Biochemist: Which surface does this antibody Fv cover on its target, a signal transduction histidine kinase dimerisation/phosphoacceptor domain-containing protein from Acidobacteriaceae?

The target sequence is MRENTPSSTSLSAIPSEHAQQIRHLAHDLSNALEVILQTSYLLGTQPLDENGRQWHEMLDKGVQQAAGINQQLREYLRRHC

The starting design is VH: QVQLQQPGAELVMPGASVKLSCKASGYAVTLYSIHWVKQRPGEGLEWIGEIDMDKGNTNDNQKFKGKATLTVDKSSSTAYMQLSSLTSEDSAVYYCARRLGKLSDDGALLYWGQGTSVTVSS VL: DIQMTQSPSSLSASLGGKVTITCKASQDVDFQLAWYQHKPGKGPRLLIHYADILQPGIPSRFSGSGSGRDYSFSISNLEPVDIATYYCLQGYSGYTFGAGTKLELK

Folding the sequences together gives this model.
């Protein structure tokens, strides 16, 4: 018979092997987003016409949104391990 | 290519001050902080602090409060560390360094300057 | 402030052998733990970051593991080039190096 520690908020934990794989995938995604963030920043320091400035703003917002979603993924993983 | 350029050596008198430089290039400099690390001969590594290369805000190790002051010249992409009231205990190699990534949950310092050897002589 | 307790302070081991170094943090550092090699006259070299990710160009005989407060670093198949001092670094809240481990070969 297994003994379990009672918890008022007990939830199913992600199995350790899978949690490690997801943690590494989220880390890899952060590295890819890092490249996009830095190159977007550098692009924005160049002379851009009106369309270029608009597209750069869209790119910057897109990478920030993706980084935010990835942060939520890492936080979700922490709560369920 | 990320580069953190530091002068090789400084010879200074006890009681004086010295201002060490770290010129950053090859990346989006204002997106990242510059960190400073002390290494005394025969002793370990100590983190001194970091400075935001855009805004100049610092996060400092309390152990070095009053000893080390971090500043930045944004227009030249150069971080500075001033060491005051020098004693023989300040003789060390001082590195500047940068984090691996801004968006990562990875605190590693990946890019390092060559270090400046500070010798406090009598 | 996060304290880092690195053990042991020194090691003596044989060629081809395996060593393990540990770092214990005073609080959970959430995998933000790196391992460095430091040789005299050179700057620190990043070996492992994010607890267990090998830096490109570093041989696979280097490895890291751990979570929470407890982290380990191992070198297998020891070579003479591995003579160095090794440090952990936490970067979760501020930055704290471990005290270091001097590795010598017998």
């Amino acid at each position: 018979m297994r003994e379990n520690t009672p918890s008022s908020t007990s939830l199913s934990a992600i199995p350790s092997e899978h949690a490690q794989q997801i943690r590494h995938l989220a880390h890899d995604l952060s590295n890819a987003l890092e490249v996009i963030l830095q190159t977007s920043y550098l692009l924005g320091t160049q002379p851009l016409d009106e369309n270029g400035r608009q597209w750069h703003e869209m790119l910057d917002k897109g990478v920030q949104q993706a980084a935010g979603i990835n942060q939520q993924l890492r936080e979700y993983l922490r709560r369920h391990c | 290519q990320v580069q953190l350029q530091q002068p090789g050596a400084e010879l200074v008198m006890p009681g004086a001050s010295v201002k060490l430089s770290c010129k950053a290039s090859g990346y989006a400099v204002t997106l990242y902080s510059i960190h400073w690390v002390k290494q005394r001969p025969g002793e370990g590594l100590e983190w001194i602090g970091e400075i935001d290369m855009d805004k100049g805000n610092t996060n400092d190790n309390q152990k070095f409060k009053g000893k080390a002051t971090l500043t930045v010249d944004k227009s030249s992409s150069t971080a500075y560390m001033q060491l005051s009231s020098l004693t023989s205990e300040d003789s060390a190699v001082y590195y500047c360094a940068r984090r691996l990534g801004k968006l990562s949950d990875d605190g590693a310092l990946l890019y390092w300057g060559q270090g400046t050897s500070v010798t406090v002589s009598s | 402030d996060i304290q880092m307790t690195q053990s042991p302070s020194s090691l003596s081991a044989s060629l081809g052998g395996k060593v393990t170094i540990t770092c214990k943090a005073s609080q959970d550092v959430d995998f933000q733990l790196a391992w460095y090699q430091h040789k005299p006259g050179k700057g620190p070299r990043l070996l492992i970051h994010y607890a267990d990710i090998l830096q490109p160009g570093i041989p696979s005989r280097f490895s890291g593991s751990g979570s929470g407060r407890d982290y380990s670093f191992s070198i297998s198949n020891l070579e003479p080039v591995d003579i160095a001092t090794y440090y952990c670094l936490q970067g979760y809240s501020g930055y704290t190096f471990g005290a270091g481990t001097k590795l010598e070969l017998k």

Structural biologist: It lies along a helical face running from Gln20 to Leu42 and reaches a second stretch from Ala67 to Arg78. All structures and outcomes here are computed, not measured. Antibody residues are always called heavy or light, and the rest belong to the target. Numbering is sequential along each chain.

Biochemist: What happens with heavy A28L and Y32F?

Structural biologist: Predicted affinity falls. In CDR-H1, heavy Tyr32 hydrogen-bonds to Glu34 and Gln38, while phenylalanine, lacking the hydroxyl, only grazes them. Heavy Leu28 still meets Tyr41 but loses alanine's packing and backbone hydrogen bond with Gln38. Either substitution could be responsible.

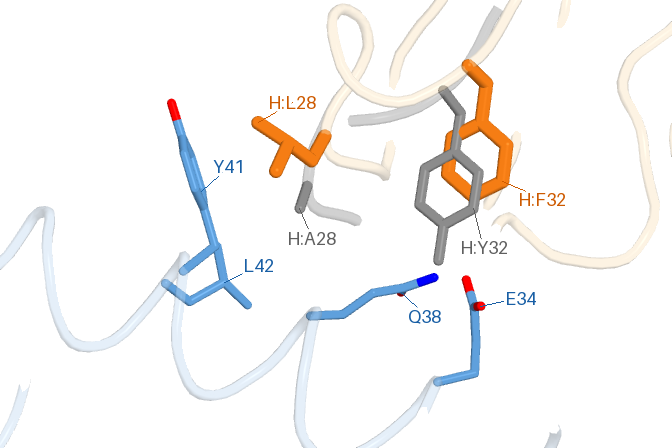
Heavy A28L and Y32F near Glu34, Gln38 and Tyr41, with old side chains gray, new ones orange and target residues blue. The close-ups each come from a single predicted structure, whose polar contacts are dashed; only those that persist from model to model count as bonds in the text.

Biochemist: And heavy L31V with L100I?

Structural biologist: Predicted affinity is about unchanged, so the starting design remains the current lead. Heavy Leu31 rests against Leu37, Gln38 and Tyr41; the shorter valine reaches only Tyr41. Heavy position 100 hardly engages the target either way. The lost contacts carry no evident net cost.

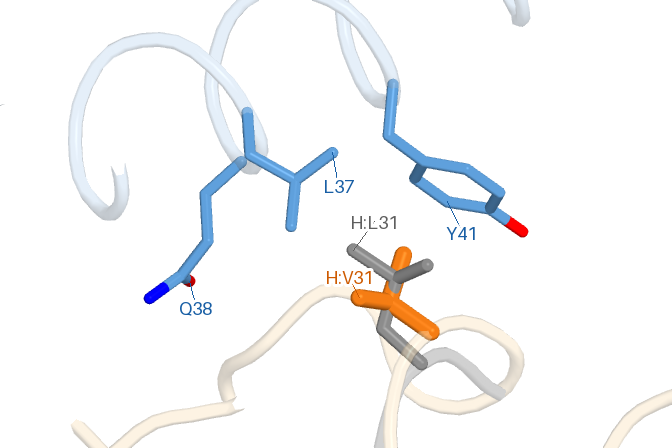
Heavy L31V beside Leu37, Gln38 and Tyr41.

Biochemist: What does heavy T30P do?

Structural biologist: It gives a better predicted binder, which becomes the current lead. Threonine's hydrogen bond to Tyr41 gives way to proline packing against that residue. A nonpolar ring may suit the aromatic surface, and proline may also steady CDR-H1.

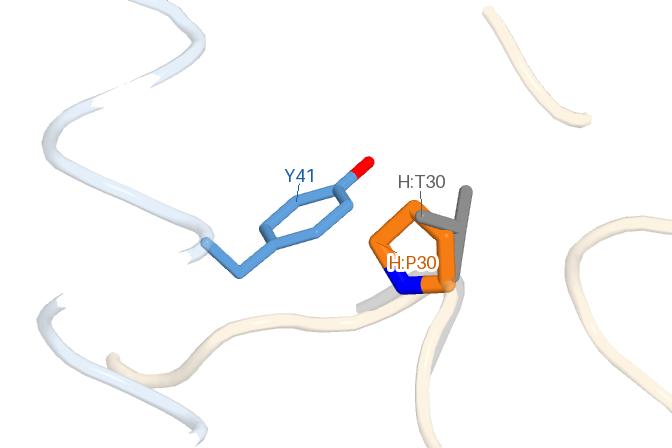
Heavy T30P next to Tyr41.

Biochemist: How about heavy G101V and L103R, in CDR-H3?

Structural biologist: Predicted affinity falls sharply. Heavy Leu103 nestles against Leu33, Leu37 and Ala67, with backbone hydrogen bonds to Glu34 and Arg74. Arginine keeps only the Ala67 contact, plausibly because its charge suits this hydrophobic patch poorly. Heavy Val101 merely brushes Asn31 and Glu34, though replacing glycine could strain the loop.

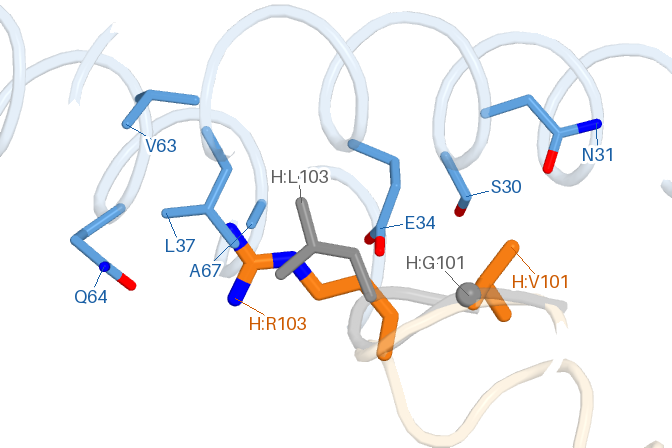
Heavy G101V and L103R among Asn31, Glu34, Leu37 and Ala67.

Biochemist: What about heavy A28L alone?

Structural biologist: That variant is a poorer predicted binder. Leucine touches Gln38, Tyr41 and Leu42 as alanine does, but the backbone hydrogen bond to Gln38 disappears, and heavy Leu31 and heavy Tyr32 each lose some packing. The extra bulk seems to unseat the loop.

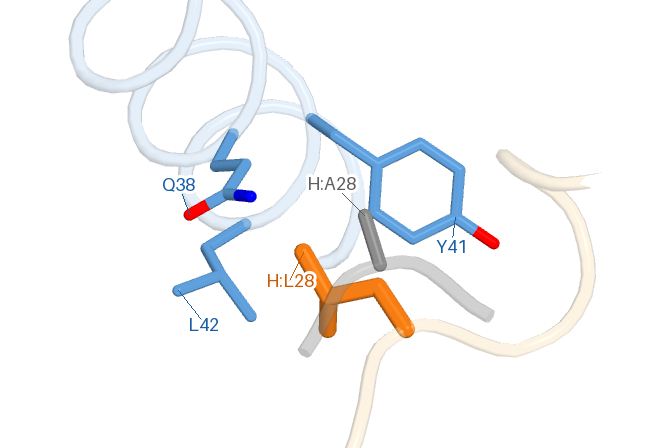
Heavy A28L with Gln38, Tyr41 and Leu42.

Biochemist: And heavy L103N with light D30S?

Structural biologist: Predicted affinity falls. Heavy Asn103 preserves the backbone hydrogen bonds but gives up the packing against Leu33, Leu37 and Ala67. In CDR-L1, light Ser30 touches Arg78 without aspartate's salt bridge. The hydrophobic loss and the lost charge pairing could both matter.

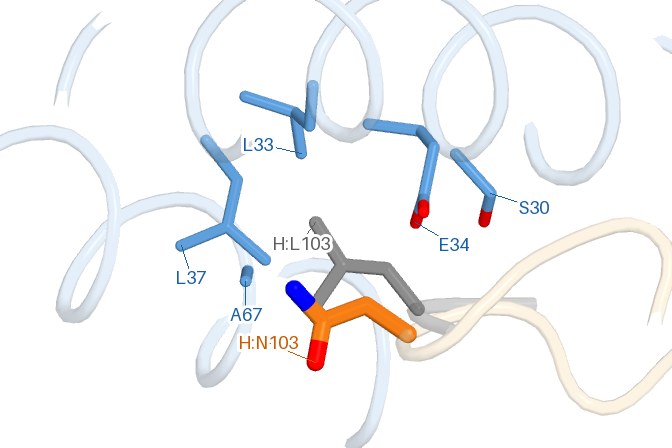
Heavy L103N near Leu33, Glu34, Leu37 and Ala67.

Biochemist: How does heavy L103R fare by itself?

Structural biologist: It makes a poorer predicted binder. Again only the Ala67 contact survives, which supports a preference for a hydrophobic side chain here. The drop is smaller than when heavy G101V accompanies it, suggesting that valine adds a cost in that pairing.

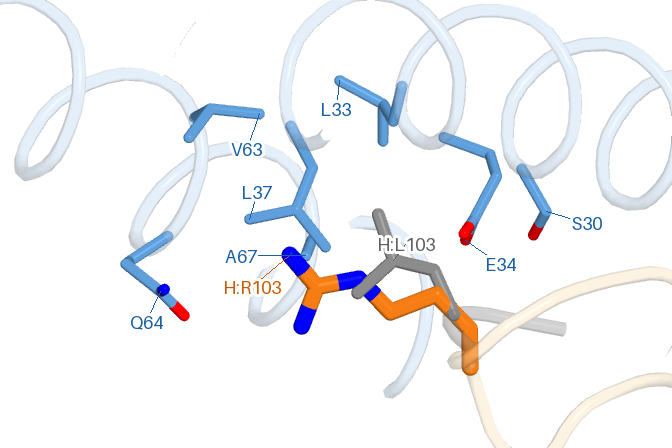
Heavy L103R alongside Leu33, Glu34, Leu37 and Ala67.

Biochemist: What comes of heavy A28Y and K102Y?

Structural biologist: Predicted affinity falls. Heavy Tyr28 keeps the backbone bond to Gln38 and extends to Thr45, but stops packing against Gln38, and heavy Pro30 comes off Tyr41. Heavy Tyr102 retains the backbone bond to Glu34 and adds contact with Leu37. The new contacts may not repay the disturbance to CDR-H1.

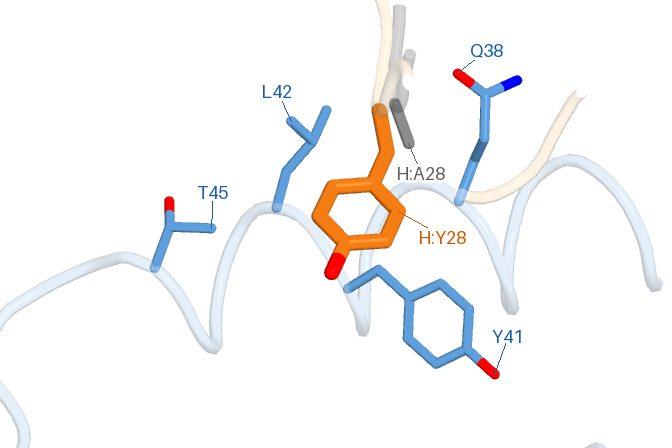
Heavy A28Y beside Gln38, Tyr41, Leu42 and Thr45.

Biochemist: And heavy L103W with light I53H?

Structural biologist: This is a much poorer predicted binder. Tryptophan covers leucine's hydrophobic partners and adds a hydrogen bond to the Ser30 backbone, while light His53 meets His24 and His27 just as isoleucine does. Heavy Ala28 loses Leu42, but the contacts do not explain so large a drop.

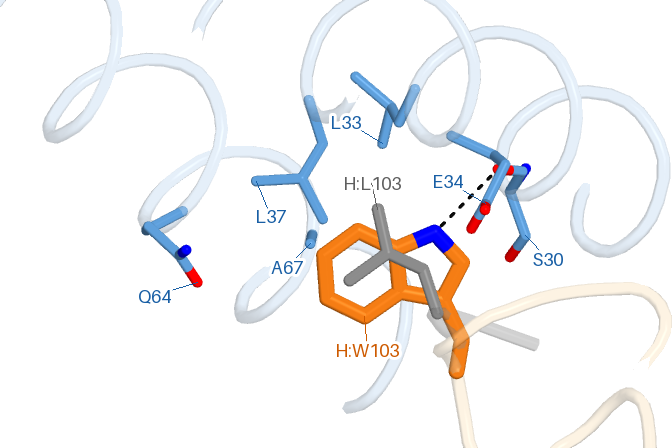
Heavy L103W among Ser30, Leu33, Leu37 and Ala67.

Biochemist: What does heavy A28H give?

Structural biologist: A steep fall in predicted affinity. Histidine hydrogen-bonds to Tyr41 but loses alanine's hold on Gln38 and Leu42. Heavy Pro30 and heavy Leu31 both leave Tyr41, so the larger, polar ring appears to disrupt its neighbours' fit too.

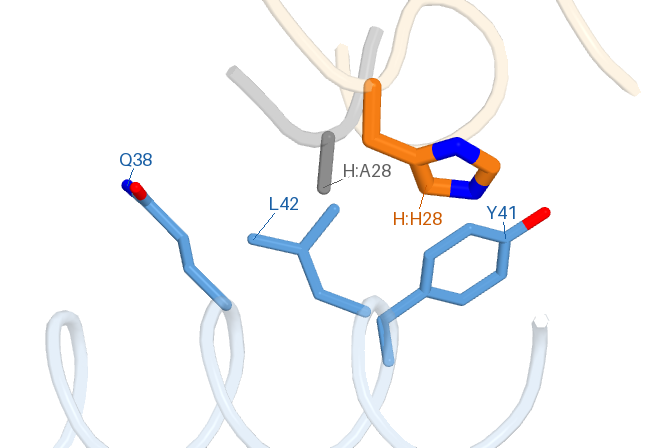
Heavy A28H near Gln38, Tyr41 and Leu42.

Biochemist: And heavy L31D?

Structural biologist: The variant is a poorer predicted binder. Where leucine lies across Leu37, Gln38 and Tyr41, aspartate finds no lasting contact, and heavy Ala28 and heavy Pro30 lose packing as well. A carboxylate probably prefers water to this largely nonpolar patch.

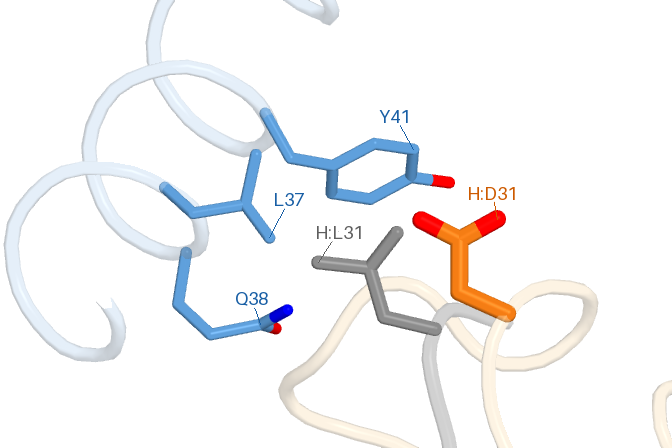
Heavy L31D with Leu37, Gln38 and Tyr41.

Biochemist: How about heavy A28P with light G91S?

Structural biologist: Predicted affinity rises, and both substitutions enter the current lead. Heavy Pro28 keeps alanine's packing against Gln38, Tyr41 and Leu42, although the backbone hydrogen bond goes. A compact, rigid ring may preshape the loop without crowding it. Light position 91 has no persistent target contact before or after, but an indirect contribution remains possible.

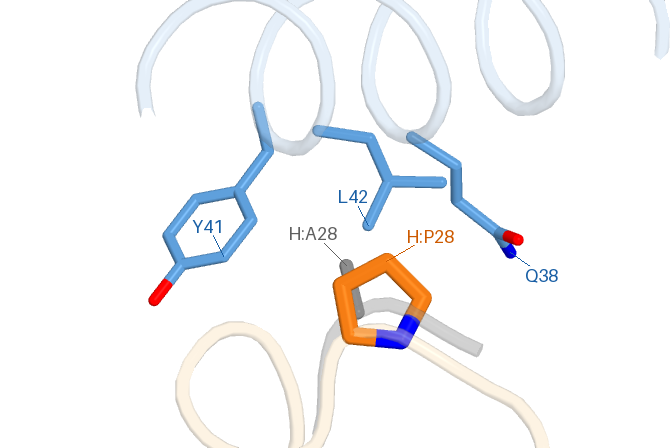
Heavy A28P beside Gln38, Tyr41 and Leu42.

Biochemist: What happens with heavy G101I and D105Y?

Structural biologist: Predicted affinity falls. Heavy Ile101 gains packing against Ser30, Asn31 and Glu34, and heavy Tyr105 hydrogen-bonds to Gln71 and Glu75, but aspartate's salt bridge to Arg74 is gone. That loss, or the loss of glycine's flexibility, may outweigh the additions.

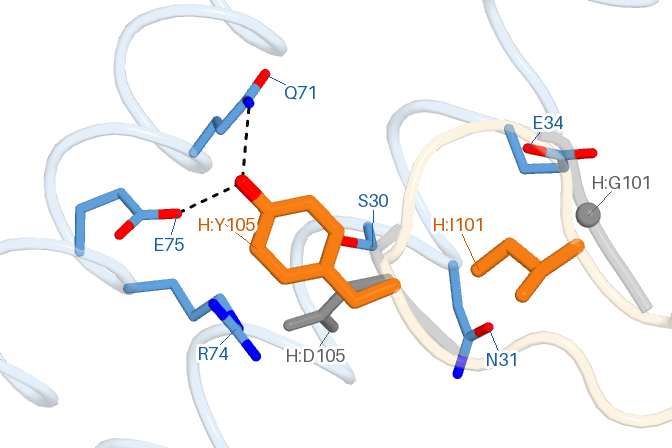
Heavy G101I and D105Y near Ser30, Asn31, Glu34, Gln71, Arg74 and Glu75.

Biochemist: And heavy L103D with D106E?

Structural biologist: The result is a far poorer predicted binder, and the antibody shifts on the target. Heavy Asp103 leaves the hydrophobic patch for a salt bridge with Arg74. Heavy Glu106 trades His27 for a hydrogen bond to Ser30 and sits near Glu34, where like charges probably repel. CDR-H1 loses packing too.

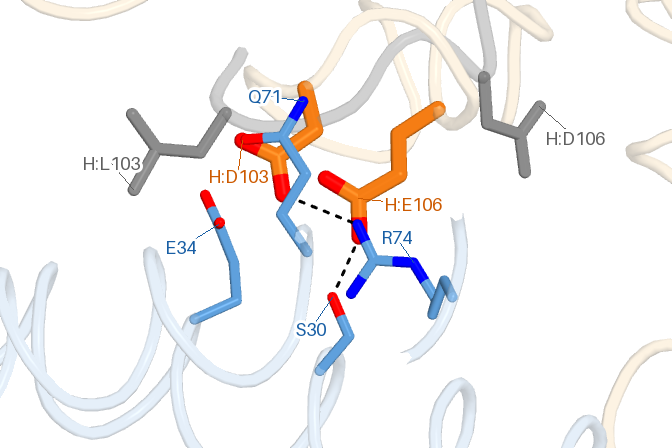
Heavy L103D and D106E near Ser30, Glu34, Gln71 and Arg74, with the old binder overlaid on the new pose.

Biochemist: What about heavy L31E and L103Y?

Structural biologist: Predicted affinity falls a long way. Heavy Glu31, like aspartate there, loses leucine's contacts, and its CDR-H1 neighbours loosen. Heavy Tyr103 still covers the hydrophobic patch and reaches Val63, but its backbone bonding moves from Glu34 to Ser30 and Arg74. The effects of charge and bulk cannot be separated here.

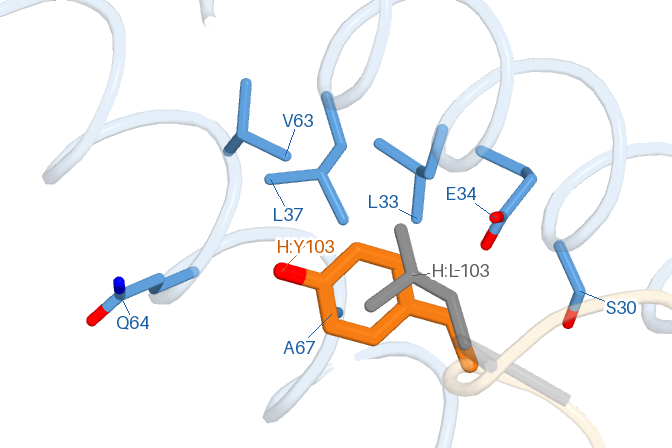
Heavy L103Y among Leu33, Glu34, Leu37, Val63 and Ala67.

Biochemist: And heavy P28N with K102Y?

Structural biologist: That is a much poorer predicted binder. Heavy Asn28 holds only Tyr41, losing Gln38 and Leu42, while heavy Pro30 and heavy Leu31 slip off Tyr41. Heavy Tyr102 keeps the backbone bond to Glu34 but lacks lysine's contact with Leu37 in the current lead. This fits a preference for a compact nonpolar residue at heavy 28, without isolating it.

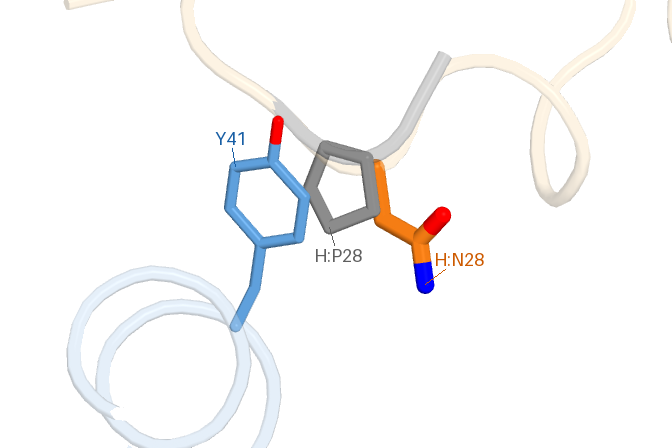
Heavy P28N next to Tyr41, with the old binder overlaid on the new pose.

Biochemist: How do heavy D106N and light Y92F fare?

Structural biologist: Predicted affinity rises, and the current lead takes both. Heavy Asn106 exchanges aspartate's contacts with His27 for hydrogen bonds to Asn31 and Glu34; a neutral amide can donate to a carboxylate that an acid would repel. Light Phe92 settles against Arg78, whereas tyrosine makes no stable contact. Heavy Ser104 also gains bonds to Gln71 and Arg74, though heavy Tyr32 releases Glu34. Either substitution may drive the gain.

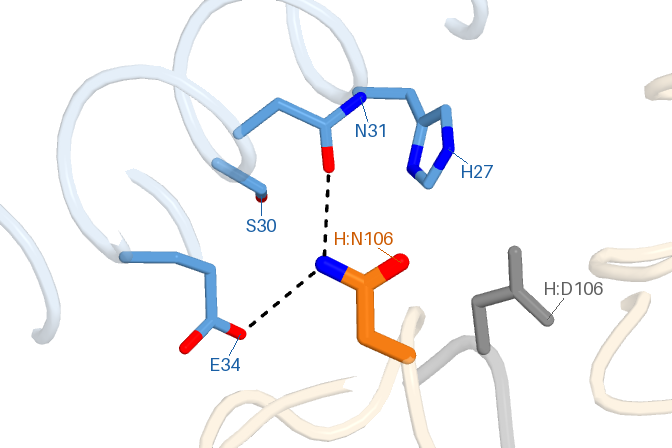
Heavy D106N with His27, Ser30, Asn31 and Glu34.

Biochemist: What about heavy L31I and D105M?

Structural biologist: Predicted affinity falls steeply. Heavy Ile31 keeps leucine's contacts with Gln38 and Tyr41. Heavy Met105 lies against Ala26, His27, Ser30 and Arg74, but forfeits aspartate's hydrogen bonds to His27 and Ser30 and its salt bridge to Arg74. That polar loss looks the likelier cause, though isoleucine's branching could contribute.

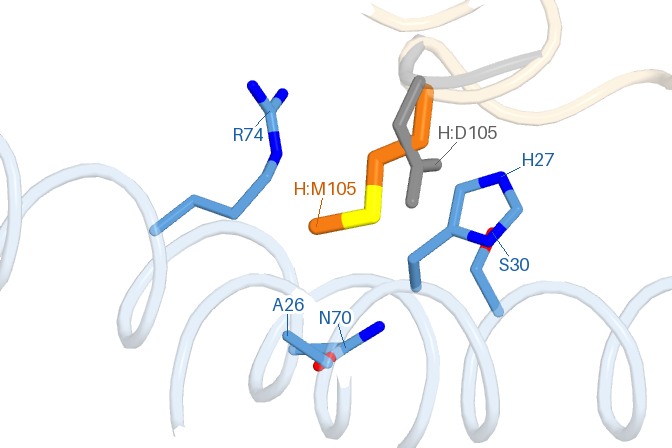
Heavy D105M near Ala26, His27, Ser30 and Arg74.

Biochemist: Which design is best overall?

Structural biologist: The one carrying heavy A28P, T30P and D106N with light G91S and Y92F. It is a far better predicted binder than the start, and its interface is modelled with confidence.

Its sequence is VH: QVQLQQPGAELVMPGASVKLSCKASGYPVPLYSIHWVKQRPGEGLEWIGEIDMDKGNTNDNQKFKGKATLTVDKSSSTAYMQLSSLTSEDSAVYYCARRLGKLSDNGALLYWGQGTSVTVSS VL: DIQMTQSPSSLSASLGGKVTITCKASQDVDFQLAWYQHKPGKGPRLLIHYADILQPGIPSRFSGSGSGRDYSFSISNLEPVDIATYYCLQSFSGYTFGAGTKLELK

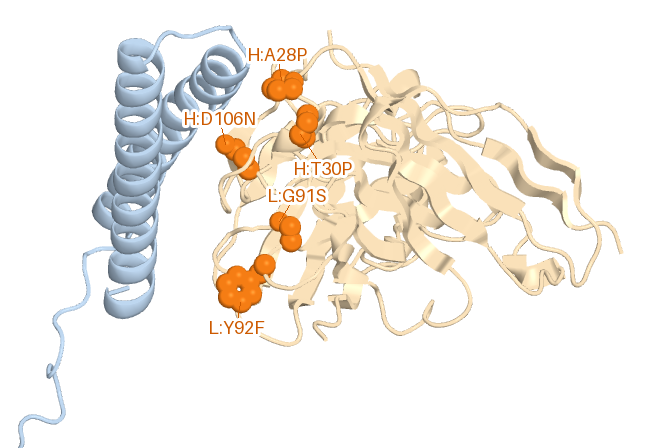
The whole final complex, with the target pale blue, the binder pale orange and side chains that differ from the start as orange spheres.

Biochemist: So what does this target want from a binder?

Structural biologist: Against Gln38, Tyr41 and Leu42, the predictions favor compact nonpolar residues: proline at heavy 28 and 30, with leucine or perhaps valine at heavy 31. Heavy Tyr32 adds a hydrogen bond to Gln38. Of the retained substitutions, only heavy T30P shows its benefit in isolation.

In CDR-H3, they favor leucine at heavy 103 against Leu33 and Leu37, aspartate at heavy 105 for Arg74, a neutral amide at heavy 106 beside Asn31 and Glu34, and probably glycine at heavy 101. On the light chain, acidic and aromatic side chains meet the target's arginines and histidines: light Asp52 and light Tyr50 around Arg23, His24 and His27, and light Asp28 and light Phe92 at Arg78.

They disfavor bulky or polar residues at heavy 28, acids at heavy 31 and arginine at heavy 103. Paired substitutions also argue, less directly, against other polar or aromatic residues at heavy 103, removing the charge at heavy 105, and placing an acid near Glu34.